Side-chain replacements in an antibody Fv against an Enterococcus bacteriocin immunity protein

The starting design was an antibody Fv that sat against a mostly helical face of a bacteriocin immunity protein from Enterococcus. All structures and effects described here came from comparing computed models, and none was measured.

Target sequence: MDKESKQLVHALYNSLGSNHEENYVELKEVLMKVYKKLDKPINDDLVMSRLVNYIYFKNLTQKLKFTEEQNQIITKMNEIAKTAGVNNAYKGYLGSVSQFD

Starting design: VH: QVQLVQSGAEVKKPGASVKVSCKGSGYTFSRTNIHWVRQAPGQRLEWIGEIEPDDGETYYNQKFKGRVTLTVDISASTAYMELSSLRSEDTAVYYCARGGDEPLSYKALAVWGQGTLVTVSS VL: DVVMTQSPLSLPVTPGEPASISCRSSQSVVDDPGINRLNWYLQKPGQSPQLLIYGASNRASGVPDRFSGSGSGTDFTLKISRVEAEDVGVYYCMQSSSTSSTFGQGTKVEIK

Here is the predicted structure of the unmutated complex.
Amino acid sequence: MDKESKQLVHALYNSLGSNHEENYVELKEVLMKVYKKLDKPINDDLVMSRLVNYIYFKNLTQKLKFTEEQNQIITKMNEIAKTAGVNNAYKGYLGSVSQFD
Amino acid sequence: QVQLVQSGAEVKKPGASVKVSCKGSGYTFSRTNIHWVRQAPGQRLEWIGEIEPDDGETYYNQKFKGRVTLTVDISASTAYMELSSLRSEDTAVYYCARGGDEPLSYKALAVWGQGTLVTVSS
Amino acid sequence: DVVMTQSPLSLPVTPGEPASISCRSSQSVVDDPGINRLNWYLQKPGQSPQLLIYGASNRASGVPDRFSGSGSGTDFTLKISRVEAEDVGVYYCMQSSSTSSTFGQGTKVEIK
Repeated sequence: MDKESKQLVHALYNSLGSNHEENYVELKEVLMKVYKKLDKPINDDLVMSRLVNYIYFKNLTQKLKFTEEQNQIITKMNEIAKTAGVNNAYKGYLGSVSQFD
Repeated sequence: QVQLVQSGAEVKKPGASVKVSCKGSGYTFSRTNIHWVRQAPGQRLEWIGEIEPDDGETYYNQKFKGRVTLTVDISASTAYMELSSLRSEDTAVYYCARGGDEPLSYKALAVWGQGTLVTVSS
Repeated sequence: DVVMTQSPLSLPVTPGEPASISCRSSQSVVDDPGINRLNWYLQKPGQSPQLLIYGASNRASGVPDRFSGSGSGTDFTLKISRVEAEDVGVYYCMQSSSTSSTFGQGTKVEIK
């Protein structure tokens, strides 16, 4: 799980290239914060759930749009996030960058 | 331009403590980790530890654990290294360095301070 | 603890000739997702160290293309295709894990 999570986050990060649009710059920042958290020996299930919820919220509000390749990556990320238990129930801070601090 | 500027040289007696500062400019201080590295005269580089400014998480070389404390003041864009119970073998140049801001580079020491000489003598 | 071993420790060179420095780790430096967390630094006389290579093979900004890195897992090489006078100094490899970093002993490169 941890190896695949880091690979998917890194792949999505790279797929954004040097896009300078504000929402994509913010997404790259979020992805970097998540990547650092996944590198730690601590439980990462919650951070993936929060990341996927952030991404879906930004897509739903049309702040972010994704290519087919990016959507495939996000779909795999969501599959991993679904293995989160009851303790990963999320409330509040959808769309917030600070939840990844 | 990205810079790390360290505090000036220190002369200390054995048993004292020293606190070295490292001020970052030209980038968002909280985006990258700060590492500390020392070099005794004529010796190799030796990693002391690292701090993540955004959550305050620290990692220490076990050789120094218990004697070194890393802290940050994000509002001042400044990192600090405090080394206690100084010995003569702690005489060295102490460097701060900043990690990269991308997944491939974030463990690489991309930008270095000018170094701070700490001399421990009777 | 990870031990990093460089070879040679002293490397006299003739300008214009190639040079090669080896770095061996006691443990694999491969990170998830398959990144080699192995970096090379040059410390020129009287200066702070500077990053040359990160992720085993990526040149840092401003580093001339005569420098290249290779290797994976535990064995790594830094090559200088044509040594120049400004390349003198001490070269260090460094590995990083999630919680620690370790330097090699250094290789002093100097002109014959």

Numbering is sequential along each chain. Binder residues are marked heavy or light, and unmarked residues belong to the target.

CDR-H3 occupied the middle of the site. Heavy P103 nestled among H10, Y13, M32 and Y35, while heavy Y106 lay against M32, Y35, K36 and D39 and hydrogen bonded to D39. On one side, heavy E52 and heavy D55 formed salt bridges with K40. On the other, CDR-L1 met K6, Q7, H10 and Y35. Each variant was built on and compared with the best design so far, called the reference.

The first variant, heavy Y106->E / light R37->H, had far lower predicted affinity. It could not be placed reliably on the target. The replacements removed a well-packed ring, put an acid where D39 might repel it, and took away the arginine that hydrogen bonded to Y35. Their effects could not be separated.

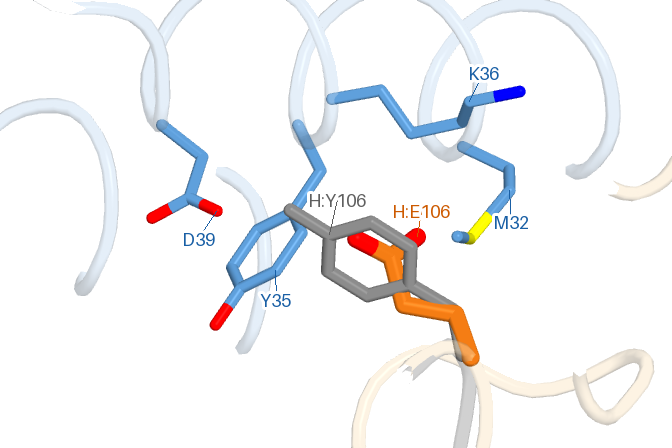
Heavy Y106->E is laid onto the reference pose by M32, Y35, K36 and D39, with the old side chain gray, the new one orange and target residues blue. Each close-up shows one of several predicted models, with close polar atoms joined by dashes; the description keeps to bonds found in a majority of the models.

Light P33->E raised predicted affinity and became the reference. The proline in CDR-L1 had touched only Q7, whereas glutamate lay along K6, Q7, H10 and Y35 and hydrogen bonded to H10 and Y35. Its longer reach probably outweighed the losses nearby, which included the salt bridge from light D31 to K6.

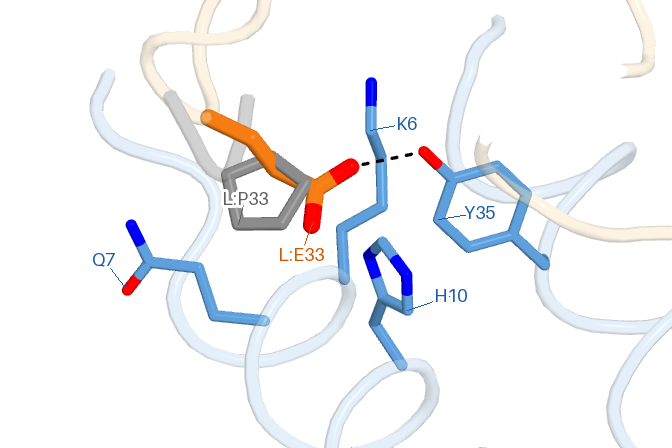
Light P33->E is shown with K6, Q7, H10 and Y35.

With heavy P103->I, predicted affinity was lower. Isoleucine met the same target residues as proline, but heavy E102 lost its packing against Y13, as did heavy Y106 against D39. Proline's compact, rigid ring may have shaped the loop to suit its neighbours.

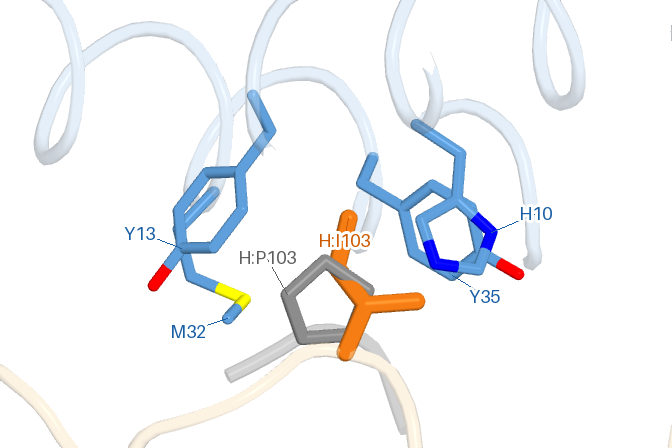
Heavy P103->I is shown among H10, Y13, M32 and Y35.

Heavy Y106->N lowered predicted affinity sharply. No dependable binding arrangement emerged. A short, polar asparagine presumably could not cover M32, Y35 and the hydrocarbon part of K36 as the ring had, so even an uncharged replacement was costly.

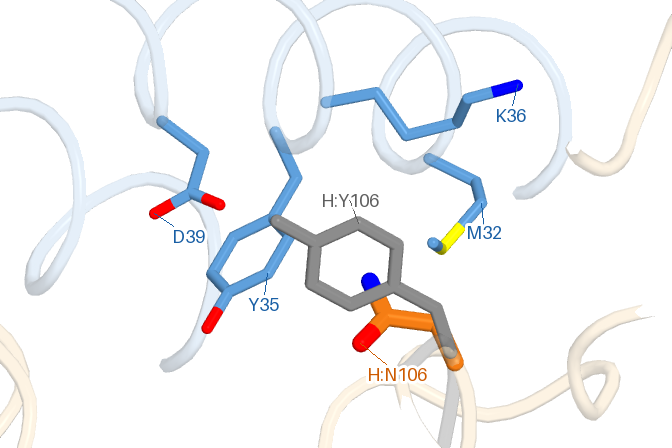
Heavy Y106->N is overlaid on the reference pose beside M32, Y35, K36 and D39.

Predicted affinity was also far lower for light E33->N. The model left the Fv's position uncertain. Asparagine can form hydrogen bonds, but it is shorter than glutamate and may have failed to span the space between K6, H10 and Y35.

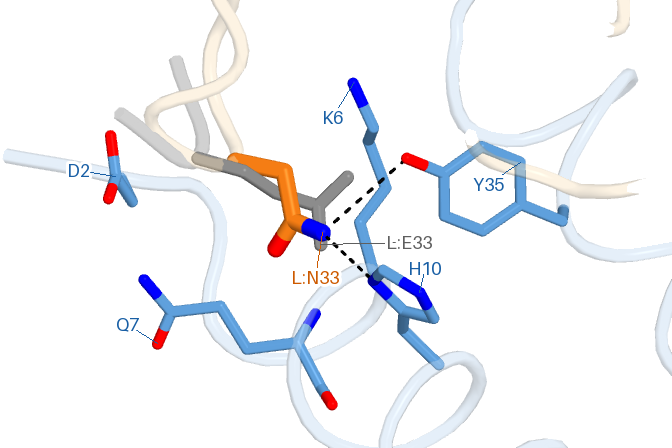
Light E33->N appears with K6, Q7, H10 and Y35.

Heavy E57->G left predicted affinity about the same. In the reference, this CDR-H2 glutamate rested against K40 and formed a salt bridge with it, while glycine made no consistent contact. The bridge was probably dispensable because other acids in the loop already paired with K40.

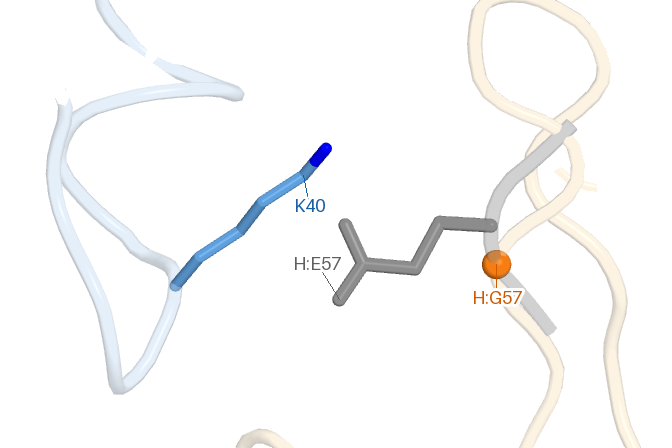
Heavy E57->G is shown next to K40.

Light D32->S likewise made little difference to predicted affinity. Aspartate had touched K3 and formed a salt bridge with K6, but it also sat near the negative D39. Serine hydrogen bonded to K6, so lost attraction and relieved repulsion may have cancelled.

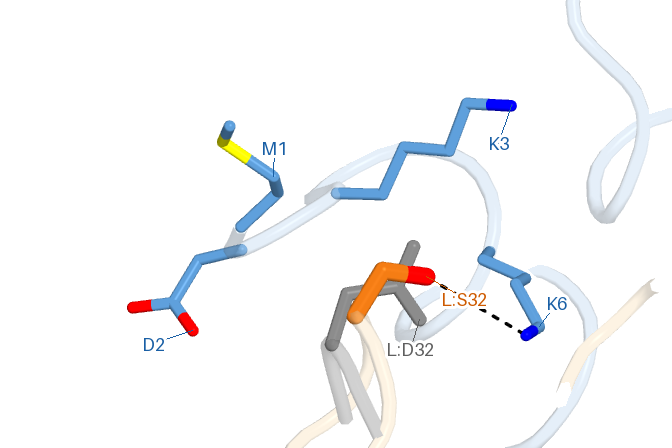
Light D32->S is shown near M1, D2, K3 and K6.

Heavy Y106->V gave lower predicted affinity. Valine still leaned on M32, Y35 and K36 but lost the packing and hydrogen bond at D39, which paired with heavy K107 instead. Heavy E57 also let go of K40. The retained nonpolar contact probably explained why valine cost less than asparagine.

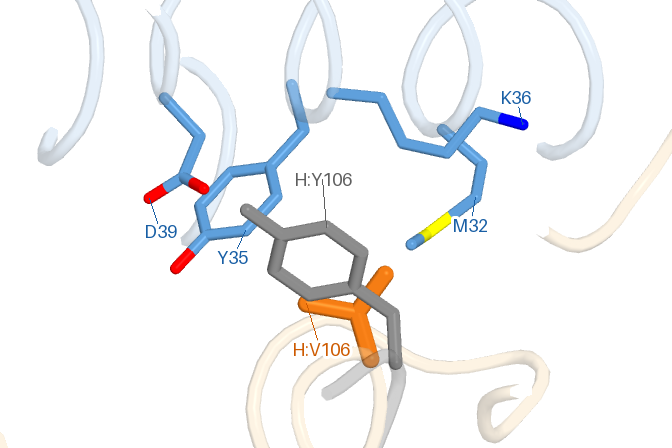
Heavy Y106->V appears against M32, Y35, K36 and D39.

For heavy E102->T / heavy Y106->D, predicted affinity fell steeply. The complex was too uncertain for new contacts to be read. Heavy E102 had rested on Y13, but the earlier variants made loss of the tyrosine the likelier cause, perhaps aggravated by an acid near D39.

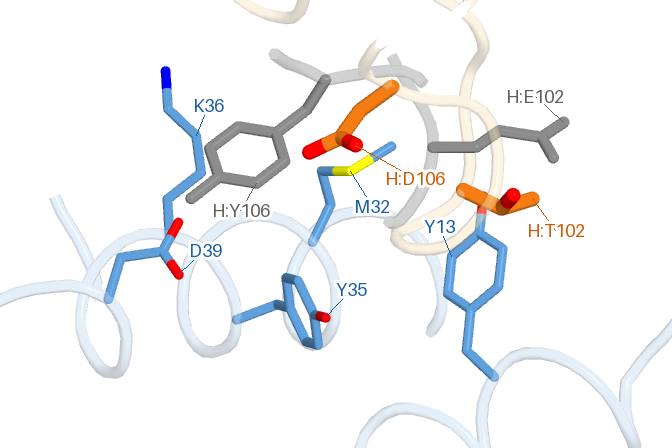
Heavy E102->T / heavy Y106->D is shown with Y13, M32, Y35, K36 and D39.

Heavy E52->D gave higher predicted affinity and joined light E33 in the reference. Glutamate had bridged only to K40, while aspartate kept that bridge, settled against K36 and paired with its charge too. The backbone of heavy S30 also gained a hydrogen bond to K36. Since the charge was unchanged, the benefit probably came from positioning it better between the lysines.

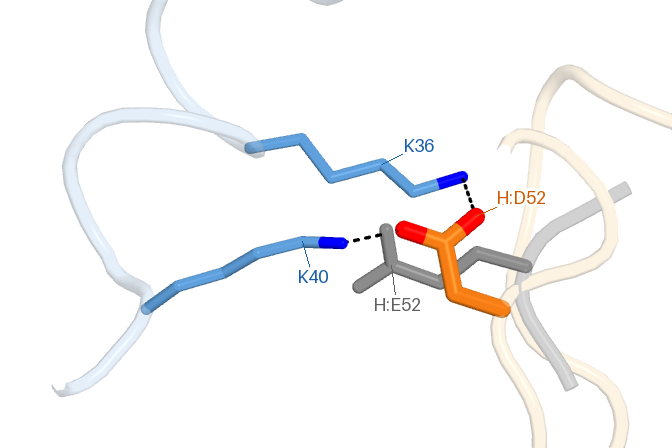
Heavy E52->D is shown with K36 and K40.

Heavy P103->Q made predicted affinity far lower. No trustworthy placement was found. Proline had occupied a largely nonpolar, aromatic patch, and glutamine offered neither its rigidity nor isoleucine's hydrophobic surface, which may explain the larger drop.

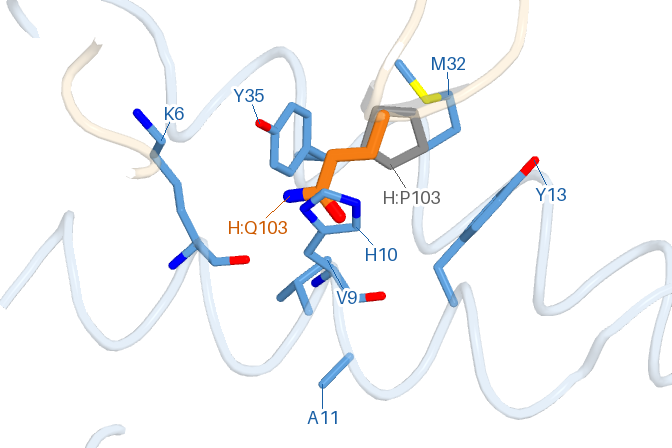
Heavy P103->Q is laid onto the reference pose near H10, Y13, M32 and Y35.

Predicted affinity rose with heavy E102->T / heavy L104->D, and both replacements entered the reference. Threonine rested on Y13 as glutamate had. Leucine had simply touched H10, whereas aspartate kept that contact and hydrogen bonded to H10 and N14. Heavy K107 also gained a salt bridge with D39. The new bonds suggested a contribution from aspartate, although neither replacement was tested alone.

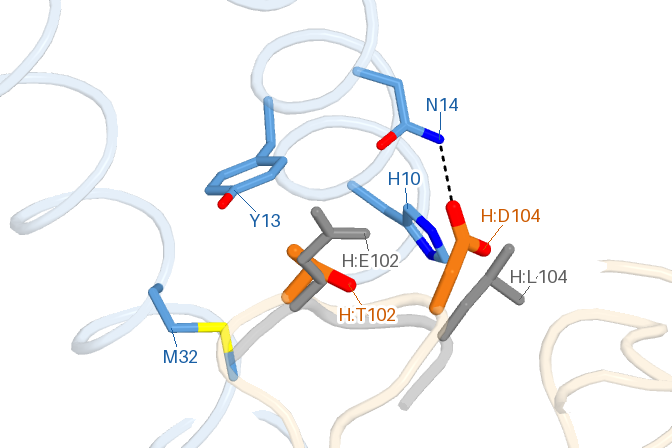
Heavy E102->T / heavy L104->D appears with H10, Y13, N14 and M32.

Heavy D104->R lowered predicted affinity. Arginine only grazed H10, and the hydrogen bonds to H10 and N14 disappeared. Heavy D54 also came near the like charge of the target's D101. A short hydrogen-bond acceptor seemed to suit heavy position 104 better than a long, positive side chain.

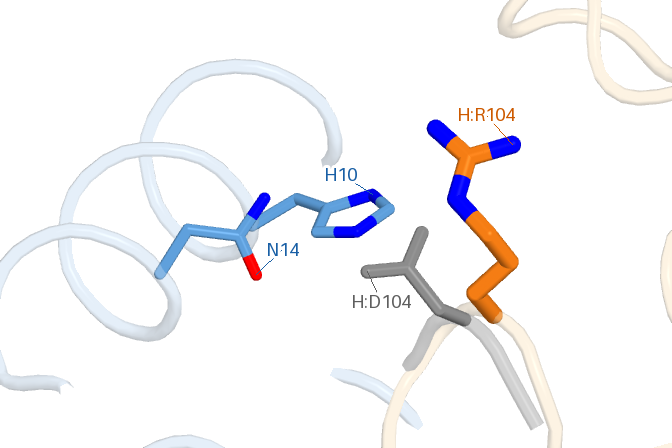
Heavy D104->R is shown beside H10 and N14.

After heavy N33->Q, predicted affinity was essentially unchanged. This CDR-H1 asparagine had hydrogen bonded to K36 in the starting design, but in the reference it only brushed that lysine, and the longer glutamine did no more.

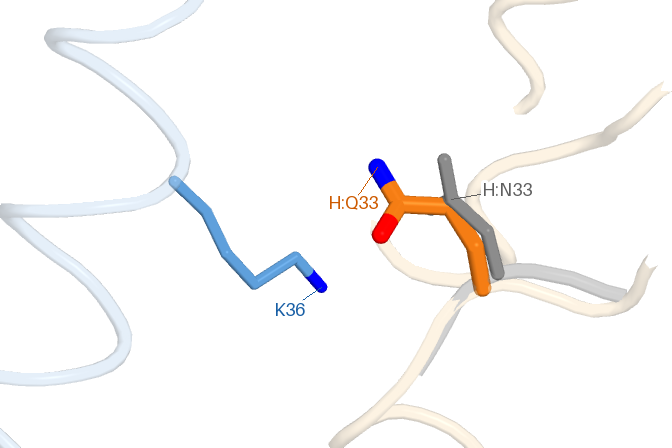
Heavy N33->Q is shown near K36.

Light E33->F kept predicted affinity about level, so the reference retained glutamate. Phenylalanine gave up the side-chain hydrogen bonds but lay against K6, Y35, L38 and D39, with a backbone hydrogen bond to H10. Other contacts shifted, and heavy D52 lost its bridge to K36. The ring's packing apparently compensated, suggesting that filling this space mattered more than carrying a charge.

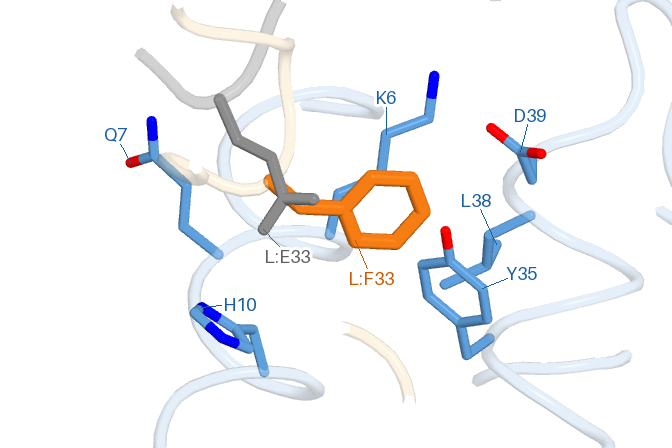
Light E33->F appears among K6, Q7, H10, Y35, L38 and D39.

Heavy D101->E had no clear effect on predicted affinity. Both acids merely skimmed Y13 and M32, so the extra length at this CDR-H3 position found nothing new to engage.

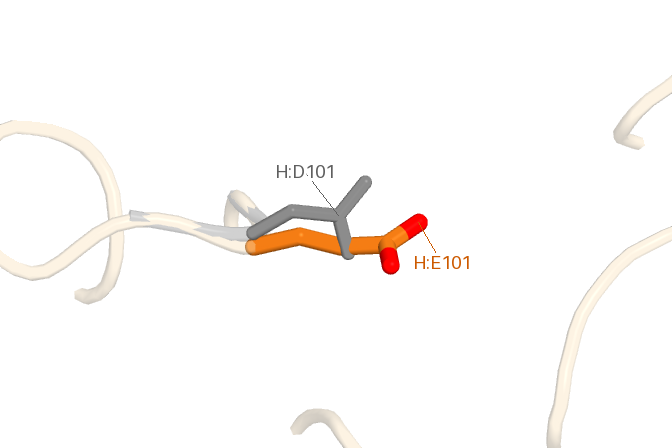
Heavy D101->E is shown with no target residue close enough to draw.

Heavy D54->I / heavy D104->F had much lower predicted affinity. The model could not settle on a reliable complex. Heavy D54 had made only glancing contact with K36, so losing the hydrogen bonds from heavy D104 to H10 and N14 was the more obvious suspect, but either replacement could have contributed.

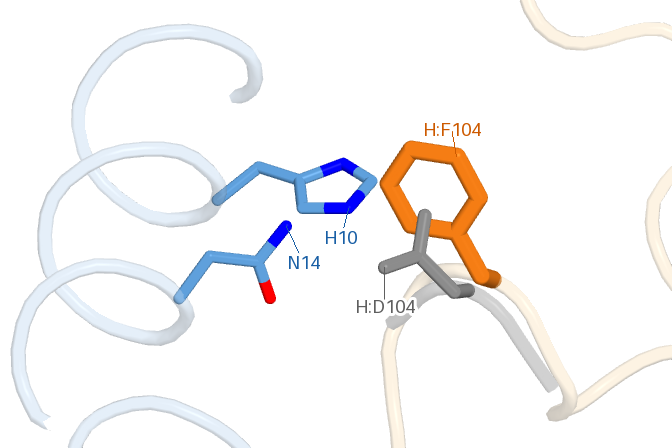
Heavy D104->F is overlaid on the reference pose beside H10 and N14.

The best design overall carried heavy E52->D / heavy E102->T / heavy L104->D / light P33->E. Its predicted affinity was far higher than that of the start, and its interface was modelled with confidence.

Final design: VH: QVQLVQSGAEVKKPGASVKVSCKGSGYTFSRTNIHWVRQAPGQRLEWIGEIDPDDGETYYNQKFKGRVTLTVDISASTAYMELSSLRSEDTAVYYCARGGDTPDSYKALAVWGQGTLVTVSS VL: DVVMTQSPLSLPVTPGEPASISCRSSQSVVDDEGINRLNWYLQKPGQSPQLLIYGASNRASGVPDRFSGSGSGTDFTLKISRVEAEDVGVYYCMQSSSTSSTFGQGTKVEIK

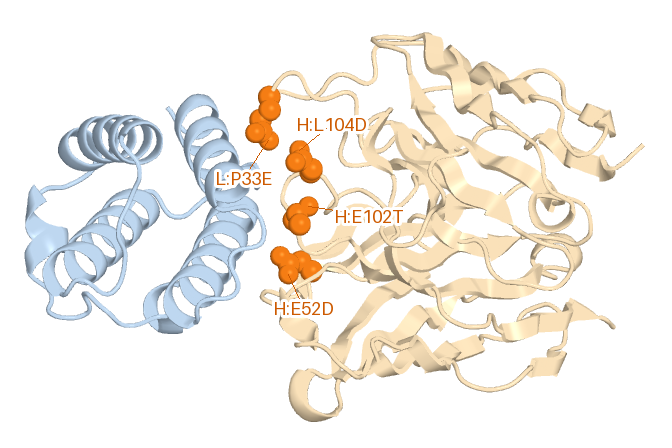
The final complex is shown with the target pale blue, the binder pale orange and the side chains that differ from the start as orange spheres.

Against this target, the predictions favored a nonpolar centre over Y13, M32 and Y35, supplied by proline at heavy 103 and tyrosine at heavy 106. Around it, they favored a short acid at heavy 52 between K36 and K40, and aspartate at heavy 104 facing H10 and N14, alongside threonine at heavy 102. Light 33 did best with a side chain large enough to reach both K6 and Y35, either glutamate or phenylalanine. Heavy 33, heavy 57, heavy 101 and light 32 tolerated the replacements tried without benefiting from them. The predictions argued against arginine at heavy 104 and aliphatic substitutes for the central proline and tyrosine, and more strongly against asparagine at light 33 and polar, nonaromatic side chains at heavy 103 or heavy 106.